Side-chain substitutions in a minibinder against a scabin-related ADP-ribosyltransferase

The target was a scabin-related ADP-ribosyltransferase from Morganellaceae, possibly a single domain of the protein.

Target sequence: MAGGKGNKGEITYRGDTRGPDEIFNEGFKPRGTSTDLYKHTLDNQNPPSNFVSTSSSQGVAAEFGSEFYTSNGYVYAIKDRKGIGIDVNAALGRSSPHASEVEIAFPGGIKSDNILGVSPINEKGDFVGHTILNPKYYGN

Starting binder sequence: MENLTFEEYKEEIKELLKEAKELLTPEEYEKFLEKFRKTVREYKDSHYISEGMMKKLKKLMKL

Co-folded model of the target and the binder:
Amino acid sequence: MAGGKGNKGEITYRGDTRGPDEIFNEGFKPRGTSTDLYKHTLDNQNPPSNFVSTSSSQGVAAEFGSEFYTSNGYVYAIKDRKGIGIDVNAALGRSSPHASEVEIAFPGGIKSDNILGVSPINEKGDFVGHTILNPKYYGN
Amino acid sequence: MENLTFEEYKEEIKELLKEAKELLTPEEYEKFLEKFRKTVREYKDSHYISEGMMKKLKKLMKL
């Protein structure tokens, strides 16, 4: 029986300009309530979805974290301890619009205790300084 | 019609930013960038460059 909801223990990445003072405490919250995964992949604002996605690619995360090289930002490392993330390509199969990319969609968002840490990036998308570990991940 | 890959959409975004910088005055370019970043923030929850995101980004060049 294929019961895979996600890749338990796999590390994936999410870029954001919001820093760890906010994200380590609040996690990543979804913008809406839609559970339509297919529509999420095509346009996650019409309607706003209940998913928050990550990428297996640090490079993709850095693109979003630097807002396509227009800002400094952050790349967060996510470890899906309970396997709640959904591998979009596996879930949508041939209907997946982004088959060449690896997206893991988290229903309900990403809780603080699944966030391993963060690496700052500059406007060029380069990792700078030190990786900052999330006390809420390691303090469990 | 096949969906573009992340790298193909990324190249479209690079061309959009290049065109904006070349065609707009510095003041117009800064206003364009404000809207560009807002759009990226709205759409990052998919962590793909989606069709919806590209459609909105391309509309930003209409003056």

All structures, and all gains, losses and neutral effects described here, were estimated by computation rather than measured.

With D45Y, in the binder's second helix, predicted binding became far worse. Asp45 had formed a salt bridge with target Arg14, rested against Arg31 and made backbone hydrogen bonds to His40 and Ser53. The tyrosine candidate could not be placed reliably on the target. A small carboxylate suits a site beside arginines, whereas a bulky, neutral ring probably neither fitted nor offset their charge.

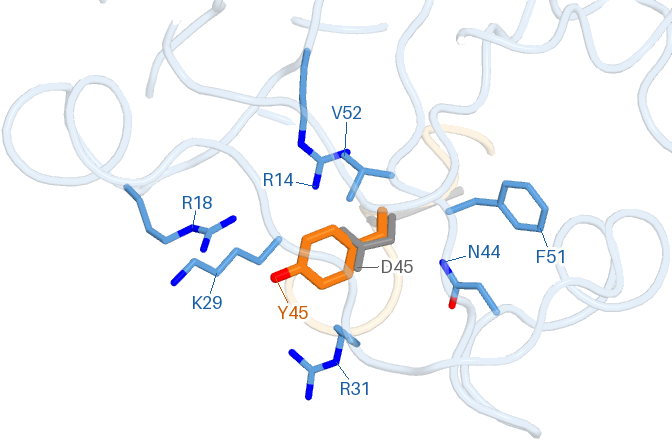
D45Y near target Arg14, Arg31 and Asn44, with the old side chain gray, the new one orange and target residues blue. Only one of the repeated predictions is pictured each time, with dashes for its possible hydrogen bonds; the discussion ignores those that don't recur across predictions.

The R37L candidate, also altered in the second helix, showed diminished binding in the prediction. Arg37 had lain against target Glu67 and Thr70, hydrogen bonding to both the side chain and backbone of Thr70. Leucine cannot supply those side-chain bonds, which may explain why no dependable binding arrangement emerged.

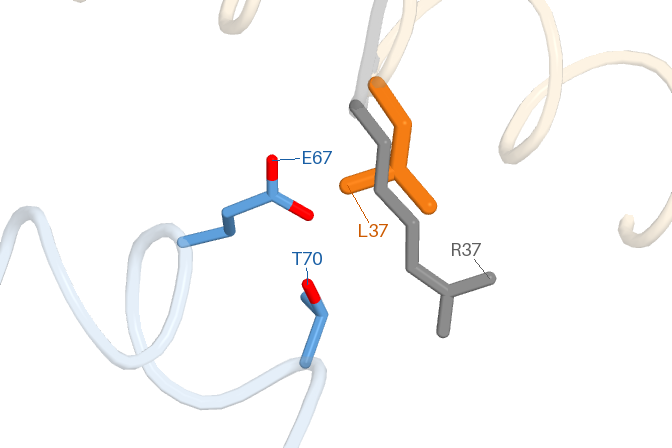
R37L with target Glu67 and Thr70.

One would expect the E51A candidate to bind about as tightly as the starting design. Both glutamate and alanine at this third-helix position only grazed target Leu42, so the carboxylate apparently contributed little. The substitution was not carried forward.

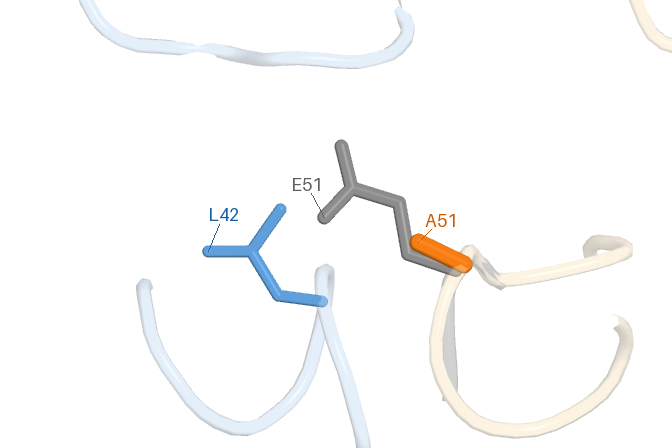
E51A with target Leu42.

L33W was predicted to lower affinity sharply. Leu33, in the second helix, had only brushed target Thr70, yet tryptophan left the complex without a well-defined structure. So light a contact hardly explains the loss; the large indole may have crowded the target or the binder's own helices.

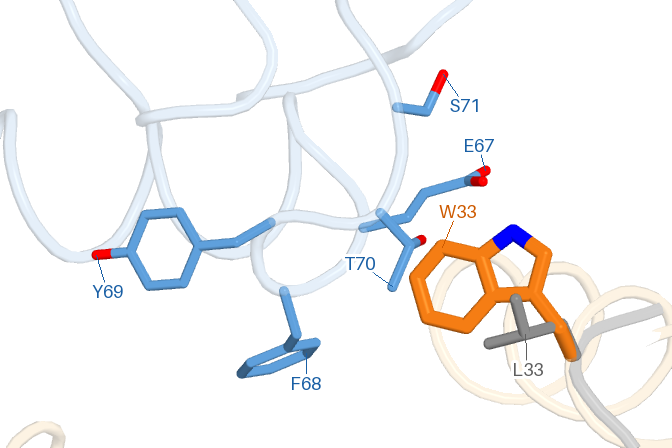
L33W laid onto the earlier design's pose, with the target stretch from Glu67 to Ser71.

The computed effect of F6Y, H47M and Y48D together was highly favorable for binding. In the first helix, Phe6 had packed against target Val60, Glu63 and Phe64. Tyr6 exchanged Phe64 for His98, hydrogen bonded to Glu63 and made a backbone hydrogen bond with His98. In the loop after the second helix, Met47 gave up the histidine's hydrogen bonds to target Arg14 and Gly15 and lay against Arg14, Thr54, Ser55 and Phe64. Tyr48 had rested on target His98 and Glu101; Asp48 hydrogen bonded to His98, although its charge came close to Glu101 and Glu103.

Elsewhere, binder Leu4 and Tyr9 also reached target His98, and Ile49 reached Phe64, while Asp45 lost its bond to His40 and Ser46 its packing on Asn44. Fuller engagement of His98 plausibly helped, but no single substitution could be credited. This candidate became the working design.

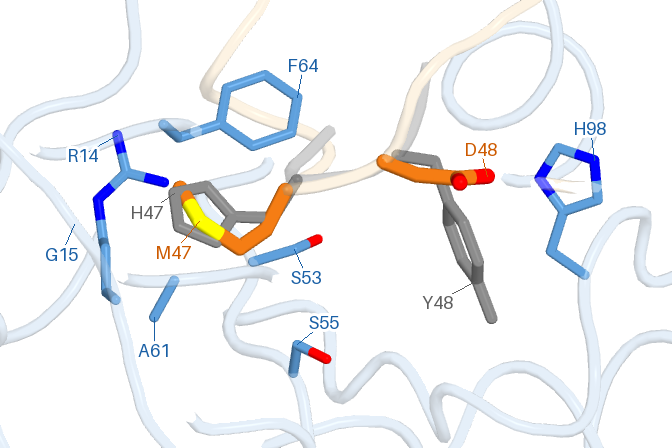
H47M and Y48D with target residues including Arg14, Ser55, Phe64 and His98.

Relative to the working design, Y6H seemed in the model to disfavor complex formation. Histidine kept the hydrogen bond to target Glu63 and the contact with Val60 but no longer reached His98, which binder Leu4 and Tyr9 also released. The longer tyrosine apparently spanned this surface better.

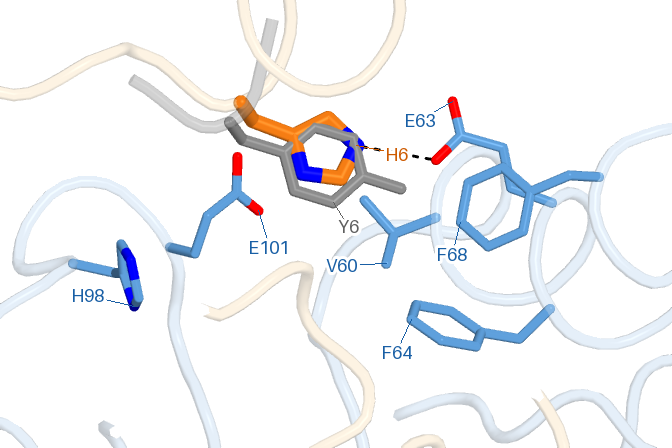
Y6H with target residues including Val60, Glu63 and His98.

When R37K, K44H and S46Q were combined in the second helix, predicted binding fell steeply. Arg37 had bonded to target Thr70, Lys44 had paired with Asp16, and Ser46 had touched His40 and hydrogen bonded to Asn44. No reliable complex was obtained, and the three effects could not be separated.

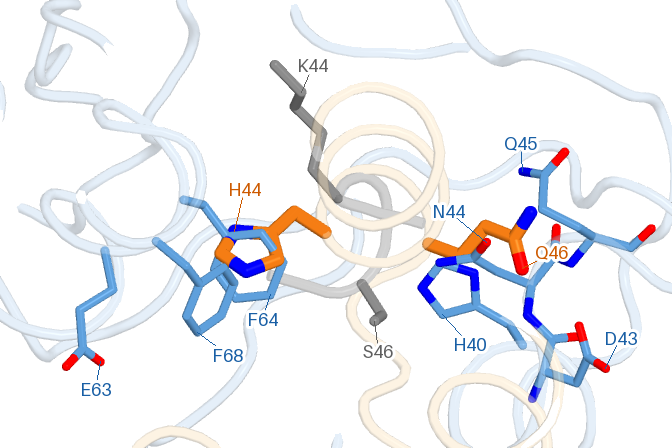
K44H and S46Q laid onto the earlier design's pose, with target residues including His40, Asn44 and Phe64.

The L17E candidate had greatly diminished predicted binding. Leu17, in the first helix, had packed against target Thr70, and with glutamate the binder found no convincing position. A charge in this nonpolar contact may have been costly to bury or may have unsettled the binder's fold.

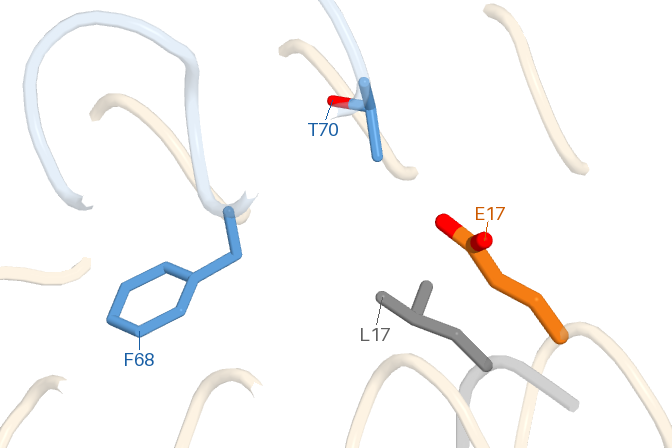
L17E laid onto the earlier design's pose, with target Phe68 and Thr70.

The I49M candidate would be expected to bind far more weakly than the working design. From the binder's loop, Ile49 had contacted both target Phe64 and Phe68; methionine retained only Phe68. It gained a backbone hydrogen bond with target His98, but binder Leu4 and Tyr6 lost theirs. Branched isoleucine probably fitted the aromatic pair better than a flexible chain did.

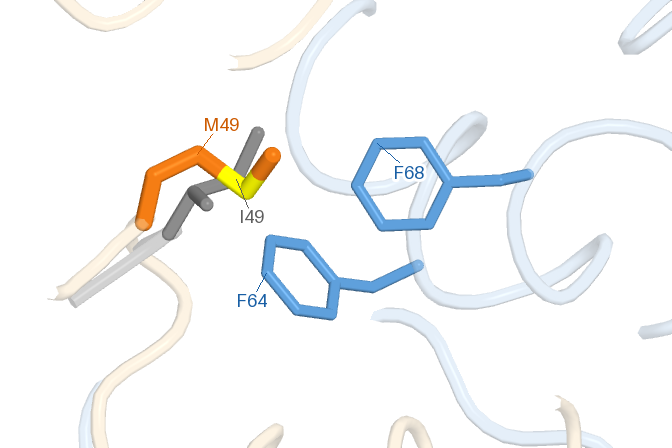
I49M with target Phe64 and Phe68.

The second-helix combination R37H, V40H and Y43F was computed to be strongly affinity-lowering, and its placement on the target was uncertain. It replaced the arginine that bonded to target Thr70, put a polar ring where Val40 had met Phe64, Glu67 and Phe68, and removed the Tyr43 hydroxyl that had bonded to Asp43. Any of these could have contributed.

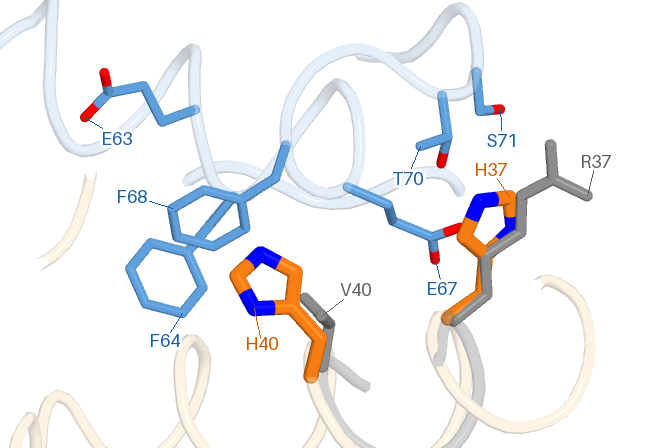
R37H and V40H laid onto the earlier design's pose, with target residues including Phe64, Glu67, Phe68 and Thr70.

For L4R, E42R and S50A together, the predicted effect on binding was unfavorable. Near the binder's N terminus, Arg4 lost the backbone bond that leucine had made with target His98. In the second helix, Arg42 kept its contacts with target Gln45 but, unlike glutamate, did not rest on Arg31, possibly through charge repulsion. In the loop, Ala50 still touched target Leu42 but lacked the serine's hydrogen bond to its backbone. Their individual costs remained unresolved.

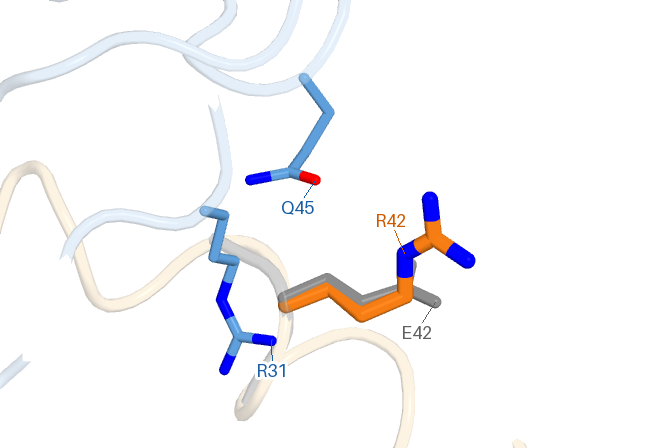
E42R with target Arg31 and Gln45.

Compared with the working design, R37T appeared to disfavor the modelled complex strongly. Threonine made no lasting contact where arginine had engaged target Glu67 and Thr70, and binder Tyr6 and Asp48 lost their bonds to His98. Together with the leucine result, this suggested that the position needed both reach and hydrogen-bond donors.

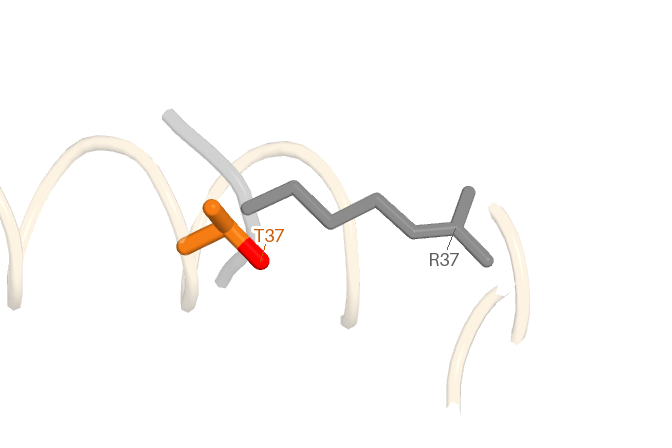
R37T with the old binder laid onto the new pose and no target residue close enough to be drawn.

As for M47L in the binder's loop, predicted binding became much worse. Leucine kept target Thr54, Ser55 and Phe64 but traded Arg14 for Ser53, while binder Leu4, Tyr6 and Tyr9 lost contacts with His98. Its branched shape may have shifted the binder, so hydrophobicity alone seemed insufficient here.

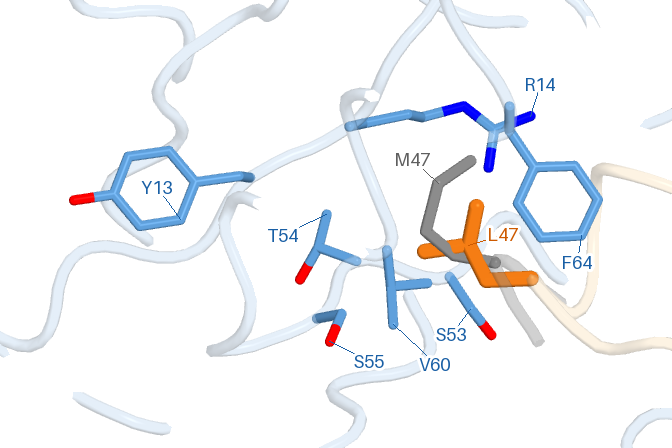
M47L with target residues including Arg14, Ser53, Thr54, Ser55 and Phe64.

In the K44E candidate, computed binding was essentially preserved. Lys44, late in the second helix, had formed a salt bridge with target Asp16, touched Phe64 and bonded through its backbone to Arg14. Glutamate kept the latter two contacts and formed a salt bridge with Arg14, but sat near the like-charged Asp16. These effects may have cancelled, and lysine was retained.

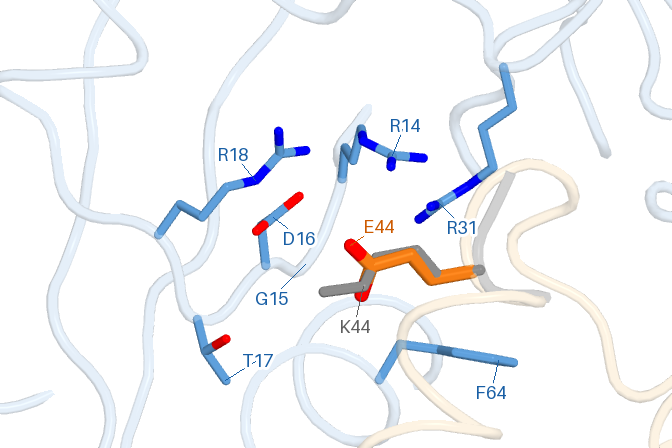
K44E with target residues including Arg14, Asp16 and Phe64.

One would expect the K44S candidate to bind more tightly than the working design. Serine gave up the salt bridge with target Asp16, kept the Phe64 contact and the backbone bond to Arg14, and added another hydrogen bond to Arg14. Between oppositely charged target residues, a small neutral hydroxyl may have avoided the repulsion that either charge would face. The working design now included K44S.

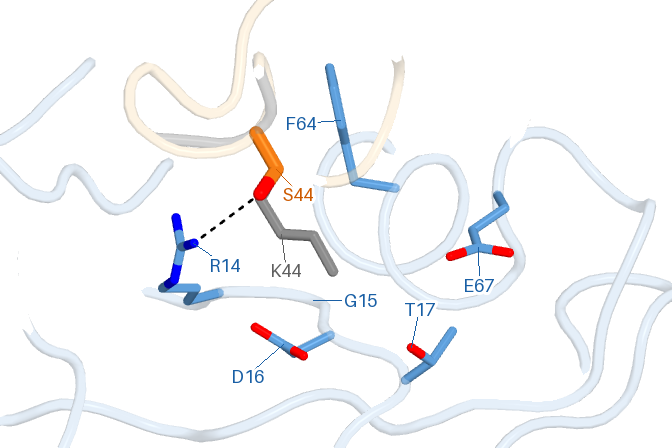
K44S with target residues including Arg14, Asp16 and Phe64.

L23K, in the first helix, was predicted to leave affinity about the same. Neither side chain made sustained contact with the target, and a new backbone hydrogen bond between binder Glu51 and target Leu42 brought no evident benefit. Leucine was kept.

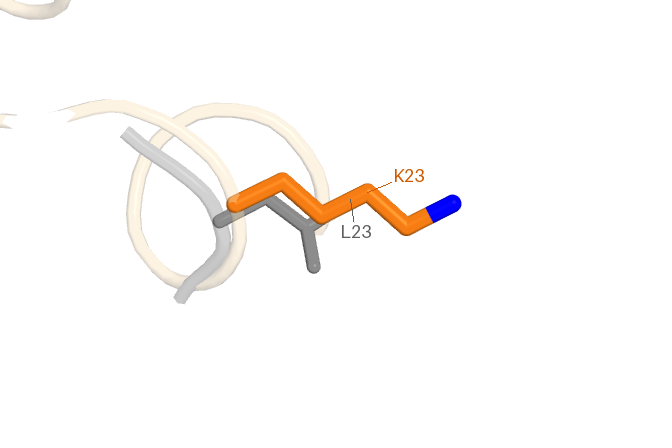
L23K with no target residue close enough to be drawn.

The computed effect of R41E was highly unfavorable for binding. Arg41, in the second helix, had formed a salt bridge with target Glu67 and a backbone hydrogen bond with Arg31. The candidate had no trustworthy bound structure, consistent with an attraction to Glu67 turning into repulsion.

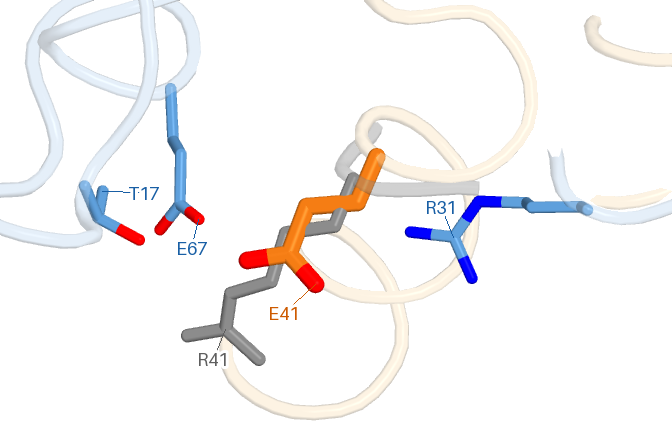
R41E laid onto the earlier design's pose, with target Thr17, Arg31 and Glu67.

Relative to the working design, S46G was predicted to disfavor complex formation. At the end of the second helix, Ser46 had rested on target His40 and hydrogen bonded to Asn44, whereas glycine only skimmed them. Loss of the hydroxyl, perhaps with added backbone flexibility, was a likely cause.

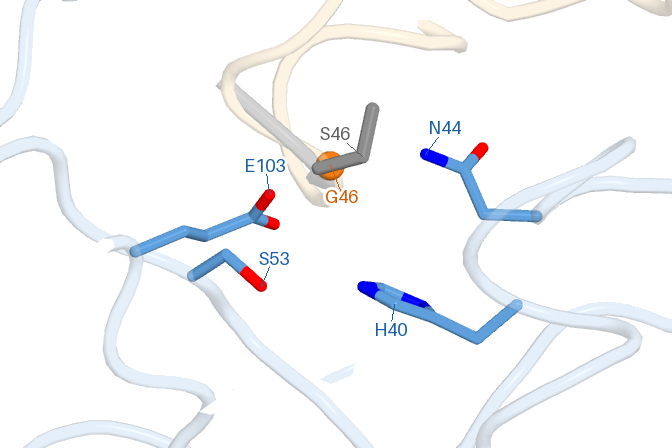
S46G with target His40, Asn44, Ser53 and Glu103.

The best design overall carried F6Y, K44S, H47M and Y48D. It was predicted to bind far better than the starting design, and its interface was modelled with confidence.

Final binder sequence: MENLTYEEYKEEIKELLKEAKELLTPEEYEKFLEKFRKTVREYSDSMDISEGMMKKLKKLMKL

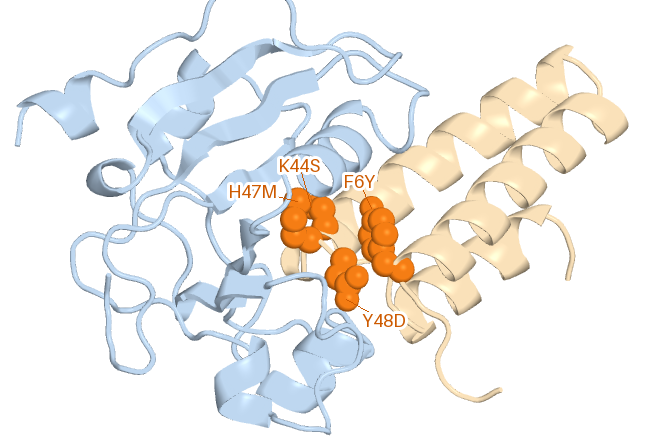
The whole final complex, with the target pale blue, the binder pale orange and side chains that differ from the start as orange spheres.

Taken together, the predictions favored a binder that matched the target's charged sites: arginines at binder positions 37 and 41 facing Glu67, the former also bonding to Thr70, and aspartate at 45 between Arg14 and Arg31. Small hydroxyl side chains suited positions 44 and 46, beside target Arg14 and Asn44. Target Phe64 and Phe68 were covered by the binder's nonpolar Val40, Met47, Ile49 and Met53, and shape mattered, with methionine preferred to leucine at 47 and isoleucine to methionine at 49. Tyrosine was favored over histidine at 6, against target Val60 and Glu63, while binder Leu4, Tyr9 and Asp48 held His98, a residue whose contacts thinned in several weaker candidates.

The predictions argued against bulky rings at binder positions 33 and 45, acidic side chains at 17 and 41, shorter side chains at 37 and glycine at 46. Positions 23 and 51 tolerated the substitutions tried, without predicted gain.